# Redesigning a minibinder against nicotinamidase

The starting design is a helical minibinder of 88 residues that sits against loops and helices of a nicotinamidase from Bacillota. Nothing here was measured: all structures and outcomes are computed predictions.

Target sequence: MKTLVIVDGQNDFISGSLACHEALEAMKRLVNFIESHPEIQVVYTADWHKPTNQSFQVNGGIWPVHCVEGTEGACLYQRFYDLSREASRPNKANLFKKGKNDDVEEYSGCKGVNELGTTLEESLQGEVYVAGLASEYCVRETLLGLAKKGLDVKLYLPGVGYVNKEDHMKNLEDLKGQGFTLLEE

Starting design: VDFDFAALSAEQKRAILRELLREVQQNPEKYSPSYEWAARQALAEATTSEELSAALERIYGYAQRQRRRSERSRAFYELMLRVVREIQ

Here is the predicted structure of the unmutated complex.
């Protein structure tokens, strides 16, 4: 089984309060990749914070407010809902939400939970491609976490955006050094 | 432990932030990535000594509160104690 995990392809990371470099182009490439690979299963992770999240600056933390439940910023990139295969569109089974606990930093999507109560890591088998936002944050943490569960994990590099270019490049070099495959196409 | 960041010079505050950033960048598995982002933003955006103090207070307070919930935040909290003591 081949599965594409799209990490945090959400408006606040594309154009909103924590917009990433290359984010919109990465999302477009992911749409094209899905449409050209009818055999691939698609799942999504999403940051899903209460407005009371303690990591927010307004609540004494360090991050700008982002991905608050019920806001436009928390919504996934709209074109994922327009994918030709209905099973590839975000739905109750393939959307795994994280970051709901106000007191806990949750960068990895591995323990994200869908509306059926299943975690991302429980739902996956075999070969996994990881992409999304951001390379050196949630993407990295999710990739490494899934690999520790024994999955065959690869980075789909065209579908990745980043916060800081230098850190992104260091992340890629580190992942290569650990033996991970970085898919360039 | 409480620090009076306002009592430090702007140069001392920037030195603390630079050393914190350097250490986190060199040890990405040891520290929560939130502290790298925060230190980098403070160095890039704070233009007054008061803004540097506010950034340091925010970073320290968050690490202090998070130290019981995350090994990576506890590690950063301890790093910050060491770096601040060394520079002041």
């Amino acid at each position: 089984m081949k599965t594409l995990v799209i990490v945090d392809g959400q408006n606040d990371f594309i154009s909103g309060s924590l917009a990433c470099h290359e984010a919109l182009e990465a999302m477009k490439r992911l749409v094209n990749f899905i449409e050209s690979h009818p055999e691939i299963q698609v799942v999504y992770t999403a940051d899903w914070h209460k407005p009371t999240n303690q990591s927010f600056q307004v609540n004494g933390g360090i991050w700008p407010v982002h991905c608050v439940e019920g806001t436009e910023g928390a919504c996934l990139y709209q074109r994922f809902y327009d994918l030709s295969r209905e099973a590839s569109r975000p739905n109750k089974a393939n959307l795994f939400k994280k970051g709901k606990n106000d007191d806990v930093e949750e960068y990895s999507g591995c323990k994200g939970v869908n509306e059926l109560g299943t975690t991302l890591e429980e739902s996956l088998q075999g070969e996994v491609y990881v992409a999304g936002l951001a390379s050196e944050y949630c993407v990295r943490e999710t990739l490494l976490g899934l690999a520790k569960k024994g999955l065959d994990v690869k980075l789909y590099l065209p579908g990745v955006g980043y916060v800081n270019k230098e850190d992104h490049m260091k992340n890629l070099e580190d992942l290569k050094g650990q033996g991970f495959t970085l898919l360039e196409e | 432990v409480d620090f009076d960041f306002a009592a430090l010079s702007a140069e001392q505050k920037r030195a603390i932030l630079r050393e914190l950033l350097r250490e986190v960048q060199q040890n990405p598995e040891k520290y929560s990535p939130s502290y790298e982002w925060a230190a980098r933003q403070a160095l890039a955006e704070a233009t007054t000594s008061e803004e540097l103090s506010a950034a340091l207070e925010r970073i320290y307070g968050y690490a202090q509160r998070q130290r019981r919930r995350s090994e990576r935040s506890r590690a950063f909290y301890e790093l910050m104690l060491r770096v601040v003591r060394e520079i002041q």

On binder helix 2, Pro33 rests on the target's Tyr107 and Tyr137, and Trp37 on its Trp63, Pro64 and Tyr137. From helix 3, Tyr62 lies against the target's Ser55, Gly61, Ile62 and Glu105. Binder Glu29, Arg40, Arg69 and Arg72 form salt bridges with target Arg140, Asp167, Asp103 and Glu141, respectively.

Each candidate is made from, and compared with, the best binder so far, called the parent.

## Candidate 1: Position 33

Checked in silico, Pro33 to Ala looks like a large downgrade. Alanine still touches target Tyr137 but no longer packs against Tyr107, and binder Trp37 loses its own contact with Tyr137. The proline ring probably both fills the space beside these tyrosines and steadies the start of helix 2.

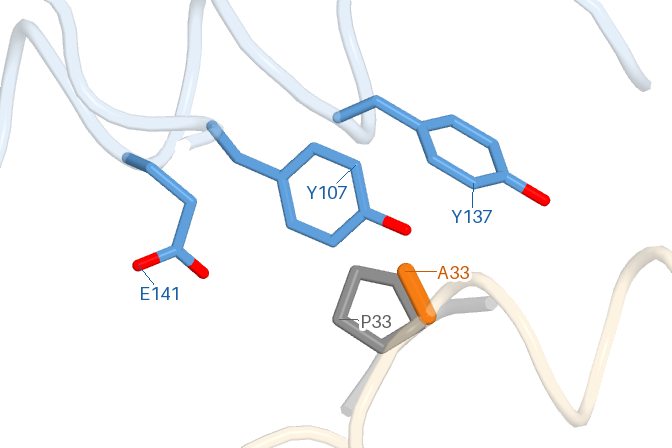
Pro33 to Ala, with the old side chain in gray, the new in orange, and target Tyr107, Tyr137 and Glu141 in blue. Each close-up shows one of several predicted models, with close polar atoms joined by dashes; the text counts only contacts that most of the models share.

## Candidate 2: Positions 29 and 44

If Glu29 to Asp and Ala44 to Glu are tested together, they are expected to come out ahead of the parent. The shorter Asp29 keeps the salt bridge to target Arg140 and, in this structure, is no longer close to target Asp174. Reduced repulsion may explain the gain, although Glu44, which has no steady target contact, could contribute indirectly. Both changes are carried forward.

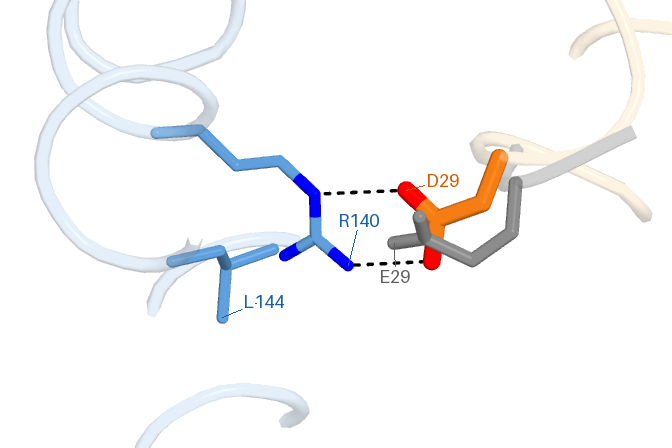
Glu29 to Asp, with target Arg140 and Leu144.

## Candidate 3: Positions 19, 32, 72 and 86

Swap in Glu19 to Arg, Ser32 to Gly, Arg72 to Glu and Glu86 to Arg, and predicted binding weakens. Gly32 lacks the serine's hydrogen bond to target Glu105, and reversing the charge at position 72 removes the salt bridge to target Glu141. These losses are the likeliest causes, since positions 19 and 86 lie off the interface. The parent stays.

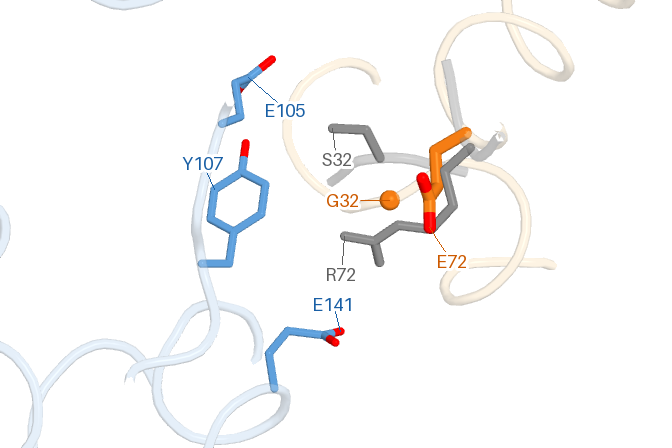
Ser32 to Gly and Arg72 to Glu, with target Glu105, Tyr107 and Glu141.

## Candidate 4: Position 36

Predicted affinity for the Glu36 to Asn variant stays about the same. An acid close to target Asp167 becomes a neutral amide that hydrogen bonds to it. That looks chemically favorable, so the contacts do not explain the flat result. The change is not kept.

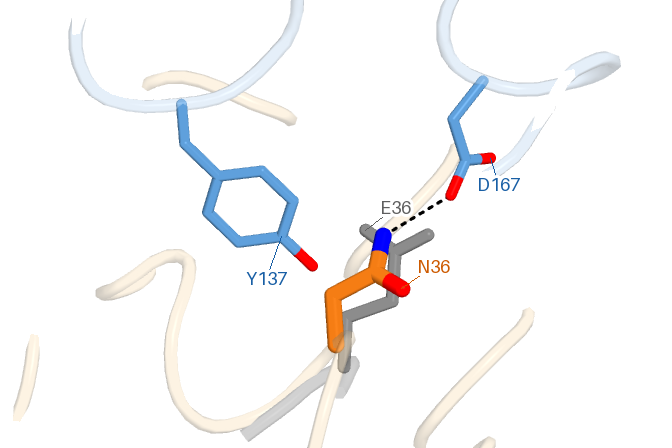
Glu36 to Asn, with target Tyr137 and Asp167.

## Candidate 5: Positions 29, 36, 40 and 62

In silico, combining Asp29 to Gln, Glu36 to Ile, Arg40 to His and Tyr62 to Met looks like a major downgrade. The salt bridges to target Arg140 and Asp167 disappear, although His40 hydrogen bonds to the latter. Ile36 only grazes the surface, and Met62 gives up contact with target Gly61 and the hydrogen bond to Glu105. Losing charge pairs plausibly matters, but no single change can be blamed.

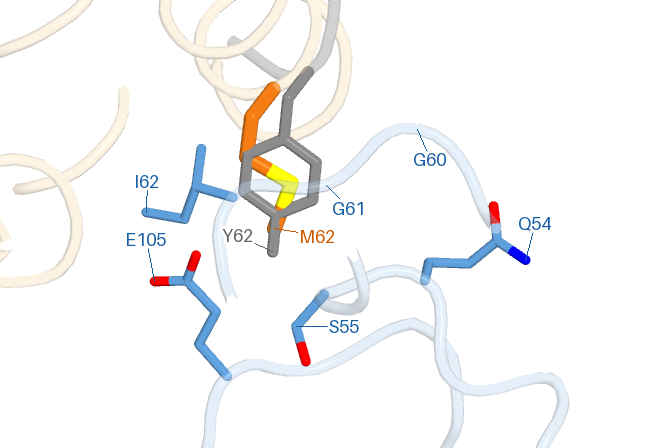
Tyr62 to Met, with target residues including Ser55, Gly61, Ile62 and Glu105.

## Candidate 6: Positions 34 and 35

If tested, Ser34 to Met with Tyr35 to Gly is expected to fall far behind the parent. Ser34 fits against target Ile62 and Trp63 and hydrogen bonds to Glu105, whereas methionine merely brushes Ile62 and Tyr107. Binder Ser32 also loses its bond to Glu105. Methionine may be too bulky here, and glycine at position 35 may loosen the helix.

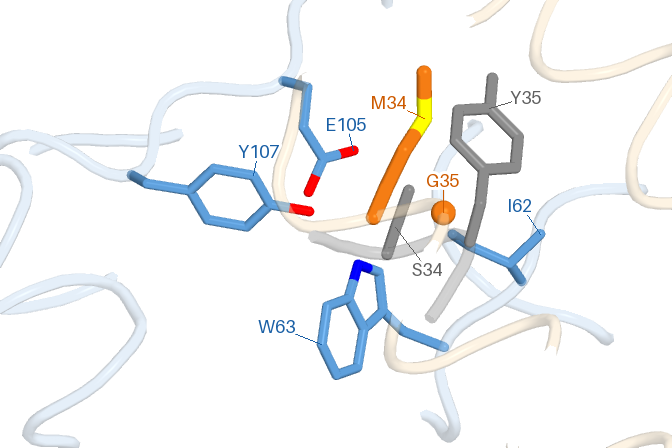
Ser34 to Met and Tyr35 to Gly, with target Ile62, Trp63, Glu105 and Tyr107.

## Candidate 7: Position 37

Change Trp37 to Met and the design is predicted to bind far more weakly. In the parent, the tryptophan spans target Leu18, Trp63 and Pro64, while methionine reaches only Trp63. Binder Tyr35 gains packing against target Ile62, evidently too little to compensate. This nonpolar patch seems to need the broad, rigid face of the indole ring.

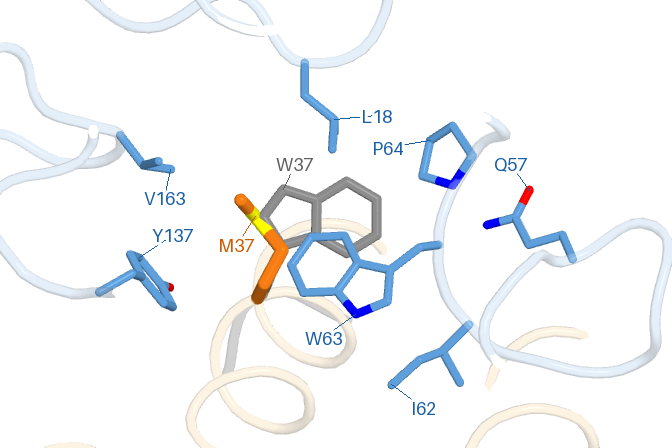
Trp37 to Met, with target residues including Leu18, Trp63, Pro64 and Tyr137.

## Candidate 8: Positions 40, 62, 66 and 72

With Arg40 to Lys, Tyr62 to Phe, Gln66 to Glu and Arg72 to Pro, predicted affinity goes down. Lys40 preserves the salt bridge to target Asp167 but not the packing against Asn164. Phe62 has no hydroxyl to offer target Glu105, and Glu66, like the glutamine, hardly meets target Asp103. Pro72 loses the salt bridge to target Glu141 and may distort helix 4. These effects could add up, and the parent is retained.

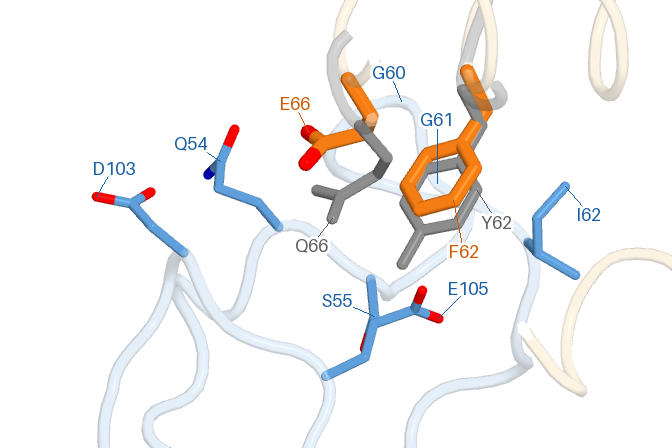
Tyr62 to Phe and Gln66 to Glu, with target residues including Ile62, Asp103 and Glu105.

## Candidate 9: Position 66

Checked computationally, Gln66 to Met looks like a wash. Glutamine only skims target Asp103 in this parent, and methionine does the same to Asp103 and Glu105. Such light contact probably leaves little to gain or lose. Gln66 stays.

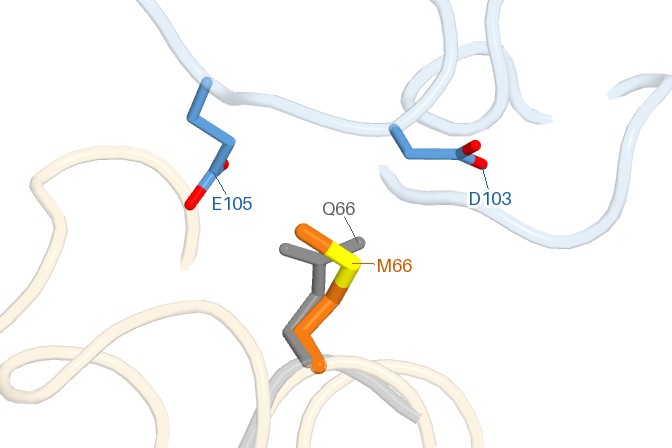
Gln66 to Met, with target Asp103 and Glu105.

## Candidate 10: Positions 29, 58, 62 and 66

If Asp29 to Glu, Arg58 to Lys, Tyr62 to Glu and Gln66 to Leu are tested together, they are predicted to trail the parent by a wide margin. The binder adopts a different pose, in which Glu29 and Glu62 have no steady partners. Position 58 leaves target Gly61 and Ile62 to pair with Asp167, and Leu66 settles on target Gln57 and Ile62. Replacing an aromatic ring with an acid beside target Glu105 may disfavor the original pose, though that change is not isolated.

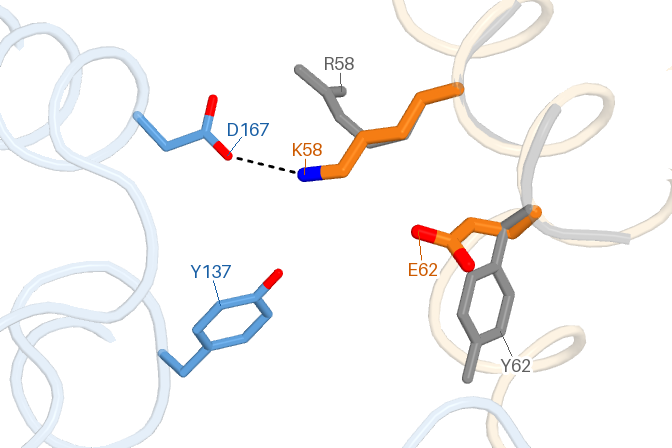
Tyr62 to Glu and Arg58 to Lys, with target Tyr137 and Asp167 and the old binder laid onto the new pose.

## Candidate 11: Position 36

Switch Glu36 to Arg and the model gives a stronger binder. Where glutamate puts a like charge beside target Asp167, arginine packs against it, forms a salt bridge with it and hydrogen bonds to the backbone of target Glu136. Since asparagine removes the negative charge without benefit, the gain probably comes from arginine's positive charge and reach. This candidate becomes the parent.

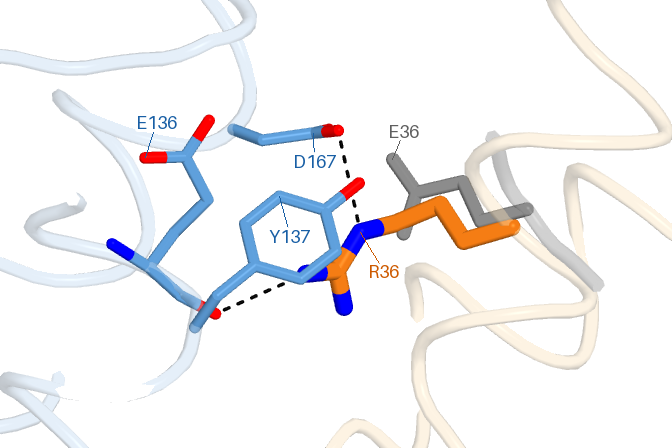
Glu36 to Arg, with target Glu136, Tyr137 and Asp167.

## Candidate 12: Positions 19, 24, 26 and 34

Predicted affinity for the variant with Glu19 to Arg, Val24 to Leu, Gln26 to Ala and Ser34 to Gly goes up. The first three, in helix 1, make no steady target contact. Gly34 trades the serine's contacts for a backbone hydrogen bond to target Tyr107. Binder Tyr35 now packs against target Ile62 as binder Arg58 lets go of it, and Arg36 shifts its packing from target Asp167 to Tyr137. Glycine may let helix 2 sit closer, but the credit belongs to the set. All four changes are carried forward.

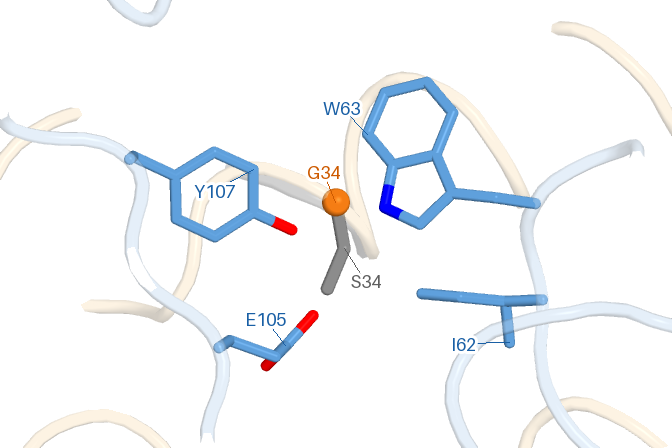
Ser34 to Gly, with target Ile62, Trp63, Glu105 and Tyr107.

## Candidate 13: Positions 33 and 36

In silico, Pro33 to Phe with Arg36 to Ser looks like a severe downgrade. Phe33 still meets target Tyr107 and Tyr137 and adds Glu141, but binder Gly34 loses its bond to Tyr107, perhaps because the larger ring displaces the helix. Ser36 appears too short to keep arginine's links to target Glu136 and Asp167. Neither change is kept.

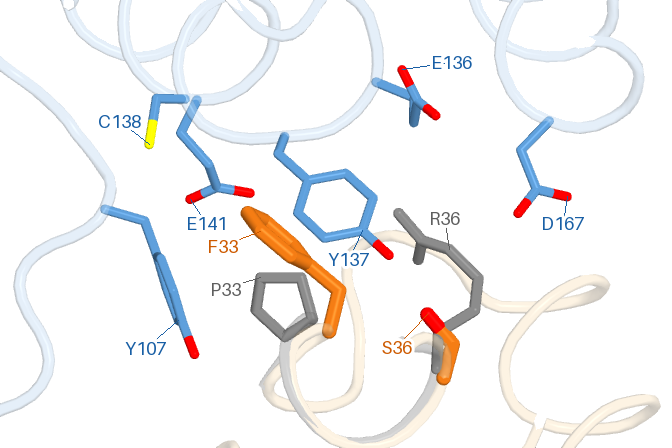
Pro33 to Phe and Arg36 to Ser, with target residues including Tyr107, Tyr137, Glu141 and Asp167.

## Candidate 14: Positions 40 and 62

If tested, Arg40 to Gln with Tyr62 to Met is expected to come out about level with the parent. Gln40 stays against target Asn164 and replaces the salt bridge to Asp167 with a hydrogen bond. Met62 retains packing against target Ser55, Ile62 and Glu105, but not the tyrosine's hydrogen bond. Neither lost interaction seems essential here, though new contacts from binder Gln25 and Arg69 may compensate. The parent stays.

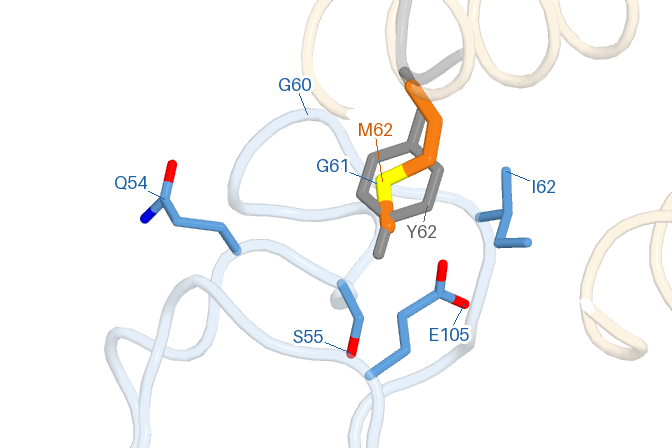
Tyr62 to Met, with target residues including Ser55, Ile62 and Glu105.

## Candidate 15: Positions 32, 33, 62 and 65

Swap in Ser32 to Tyr, Pro33 to His, Tyr62 to Pro and Arg65 to Met, and modelled binding ends up far weaker. Positions 32 and 62 both lose hydrogen bonds to target Glu105, and Met65 cannot bond to the backbone of target Gly60. Proline may also disrupt helix 3. New packing by Tyr32 and a bond from His33 to target Glu141 apparently fail to cover these costs.

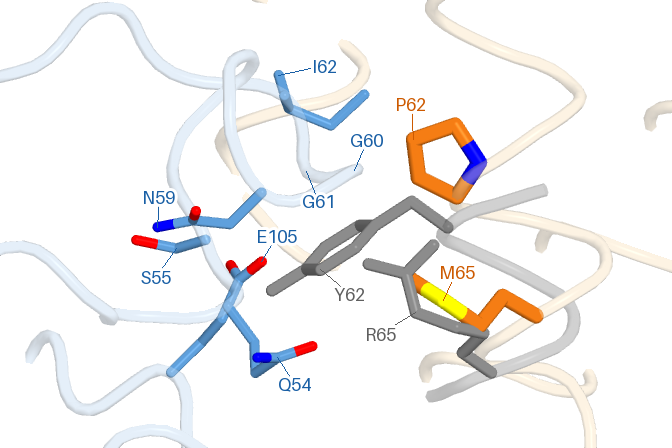
Tyr62 to Pro and Arg65 to Met, with target residues including Gly60, Gly61, Ile62 and Glu105.

## Candidate 16: Positions 29, 36, 40 and 41

With Asp29 to Val, Arg36 to Tyr, Arg40 to Phe and Gln41 to Met, predicted affinity drops sharply. Val29 abandons target Arg140, and neither aromatic residue can form a salt bridge with target Asp167, although Tyr36 hydrogen bonds to it. Met41 has no steady contact. These largely nonpolar side chains seem poorly matched to a charged surface, and none is kept.

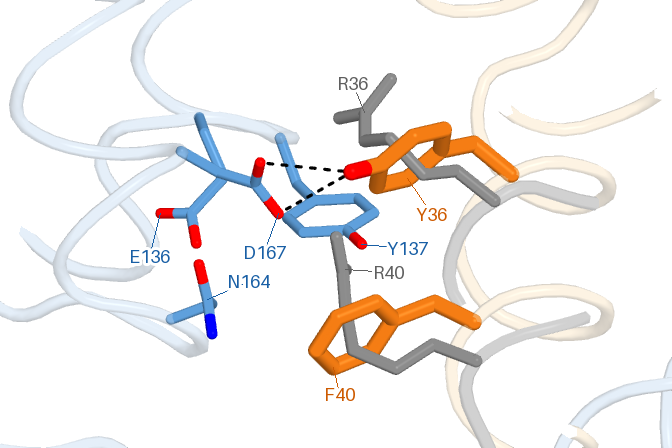
Arg36 to Tyr and Arg40 to Phe, with target Glu136, Tyr137, Asn164 and Asp167.

## Candidate 17: Positions 25, 35, 36 and 40

Checked in silico, Gln25 to Ser, Tyr35 to Ser, Arg36 to Glu and Arg40 to Met together look like a large downgrade. Target Asp167 loses its arginine partners and again faces an acid, probably a major cost. Ser35 scarcely reaches target Ile62, and binder Ser32 loses its bond to target Glu105. Hydrogen bonds from Ser25 to target Asp167 and Lys170 do not rescue the candidate, so the parent stays.

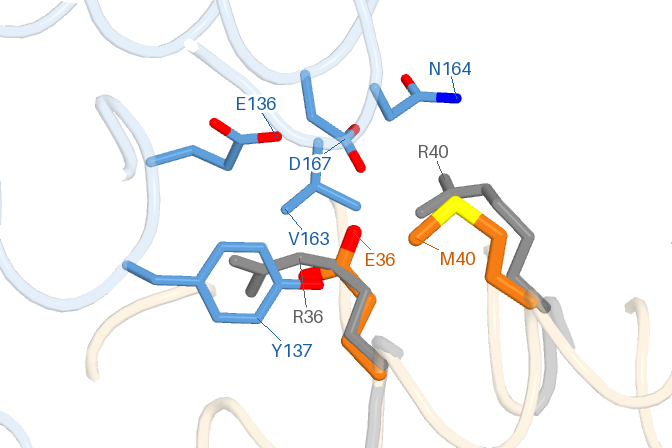
Arg36 to Glu and Arg40 to Met, with target residues including Glu136, Asn164 and Asp167.

## The final design

The best design is candidate 12: VDFDFAALSAEQKRAILRRLLRELQANPDKYSPGYRWAARQALEEATTSEELSAALERIYGYAQRQRRRSERSRAFYELMLRVVREIQ

It carries Glu19 to Arg, Val24 to Leu, Gln26 to Ala, Glu29 to Asp, Ser34 to Gly, Glu36 to Arg and Ala44 to Glu. It is predicted to bind far better than the start, with a confidently modelled interface. Its Asp29 lies near target Glu141 and Asp174, so repulsion at that position is not fully resolved.

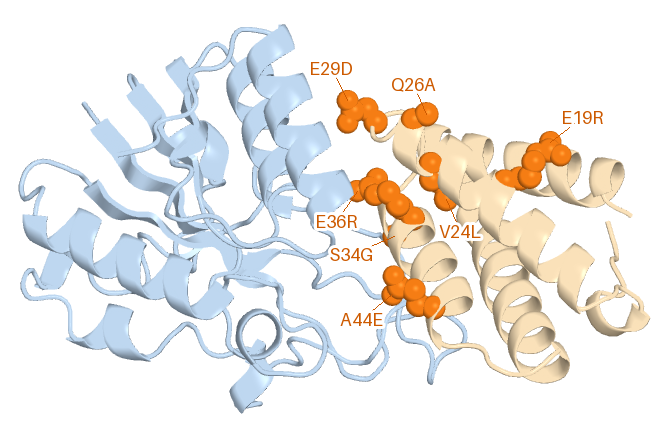
The final complex, with the target in pale blue, the binder in pale orange and side chains that differ from the start as orange spheres.

## What this target wants from a binder

The predictions favor an interface built around binder helix 2. Single changes give the clearest evidence: proline at 33 against target Tyr107 and Tyr137, a broad tryptophan ring at 37 over target Leu18, Trp63 and Pro64, and a long, positive arginine at 36 facing target Asp167.

Grouped changes suggest, less firmly, a very small residue at 34, aspartate at 29 for target Arg140, serine at 32 for target Glu105 and arginine at 72 for target Glu141. They also favor a hydrogen bond donor at 40 and a bulky, uncharged side chain at 62, where glutamine and methionine together do about as well as arginine and tyrosine.

The predictions argue against trimming positions 33 or 37, crowding position 34, placing acid or proline at 62, and leaving the target's Arg140 and Asp167 without oppositely charged partners.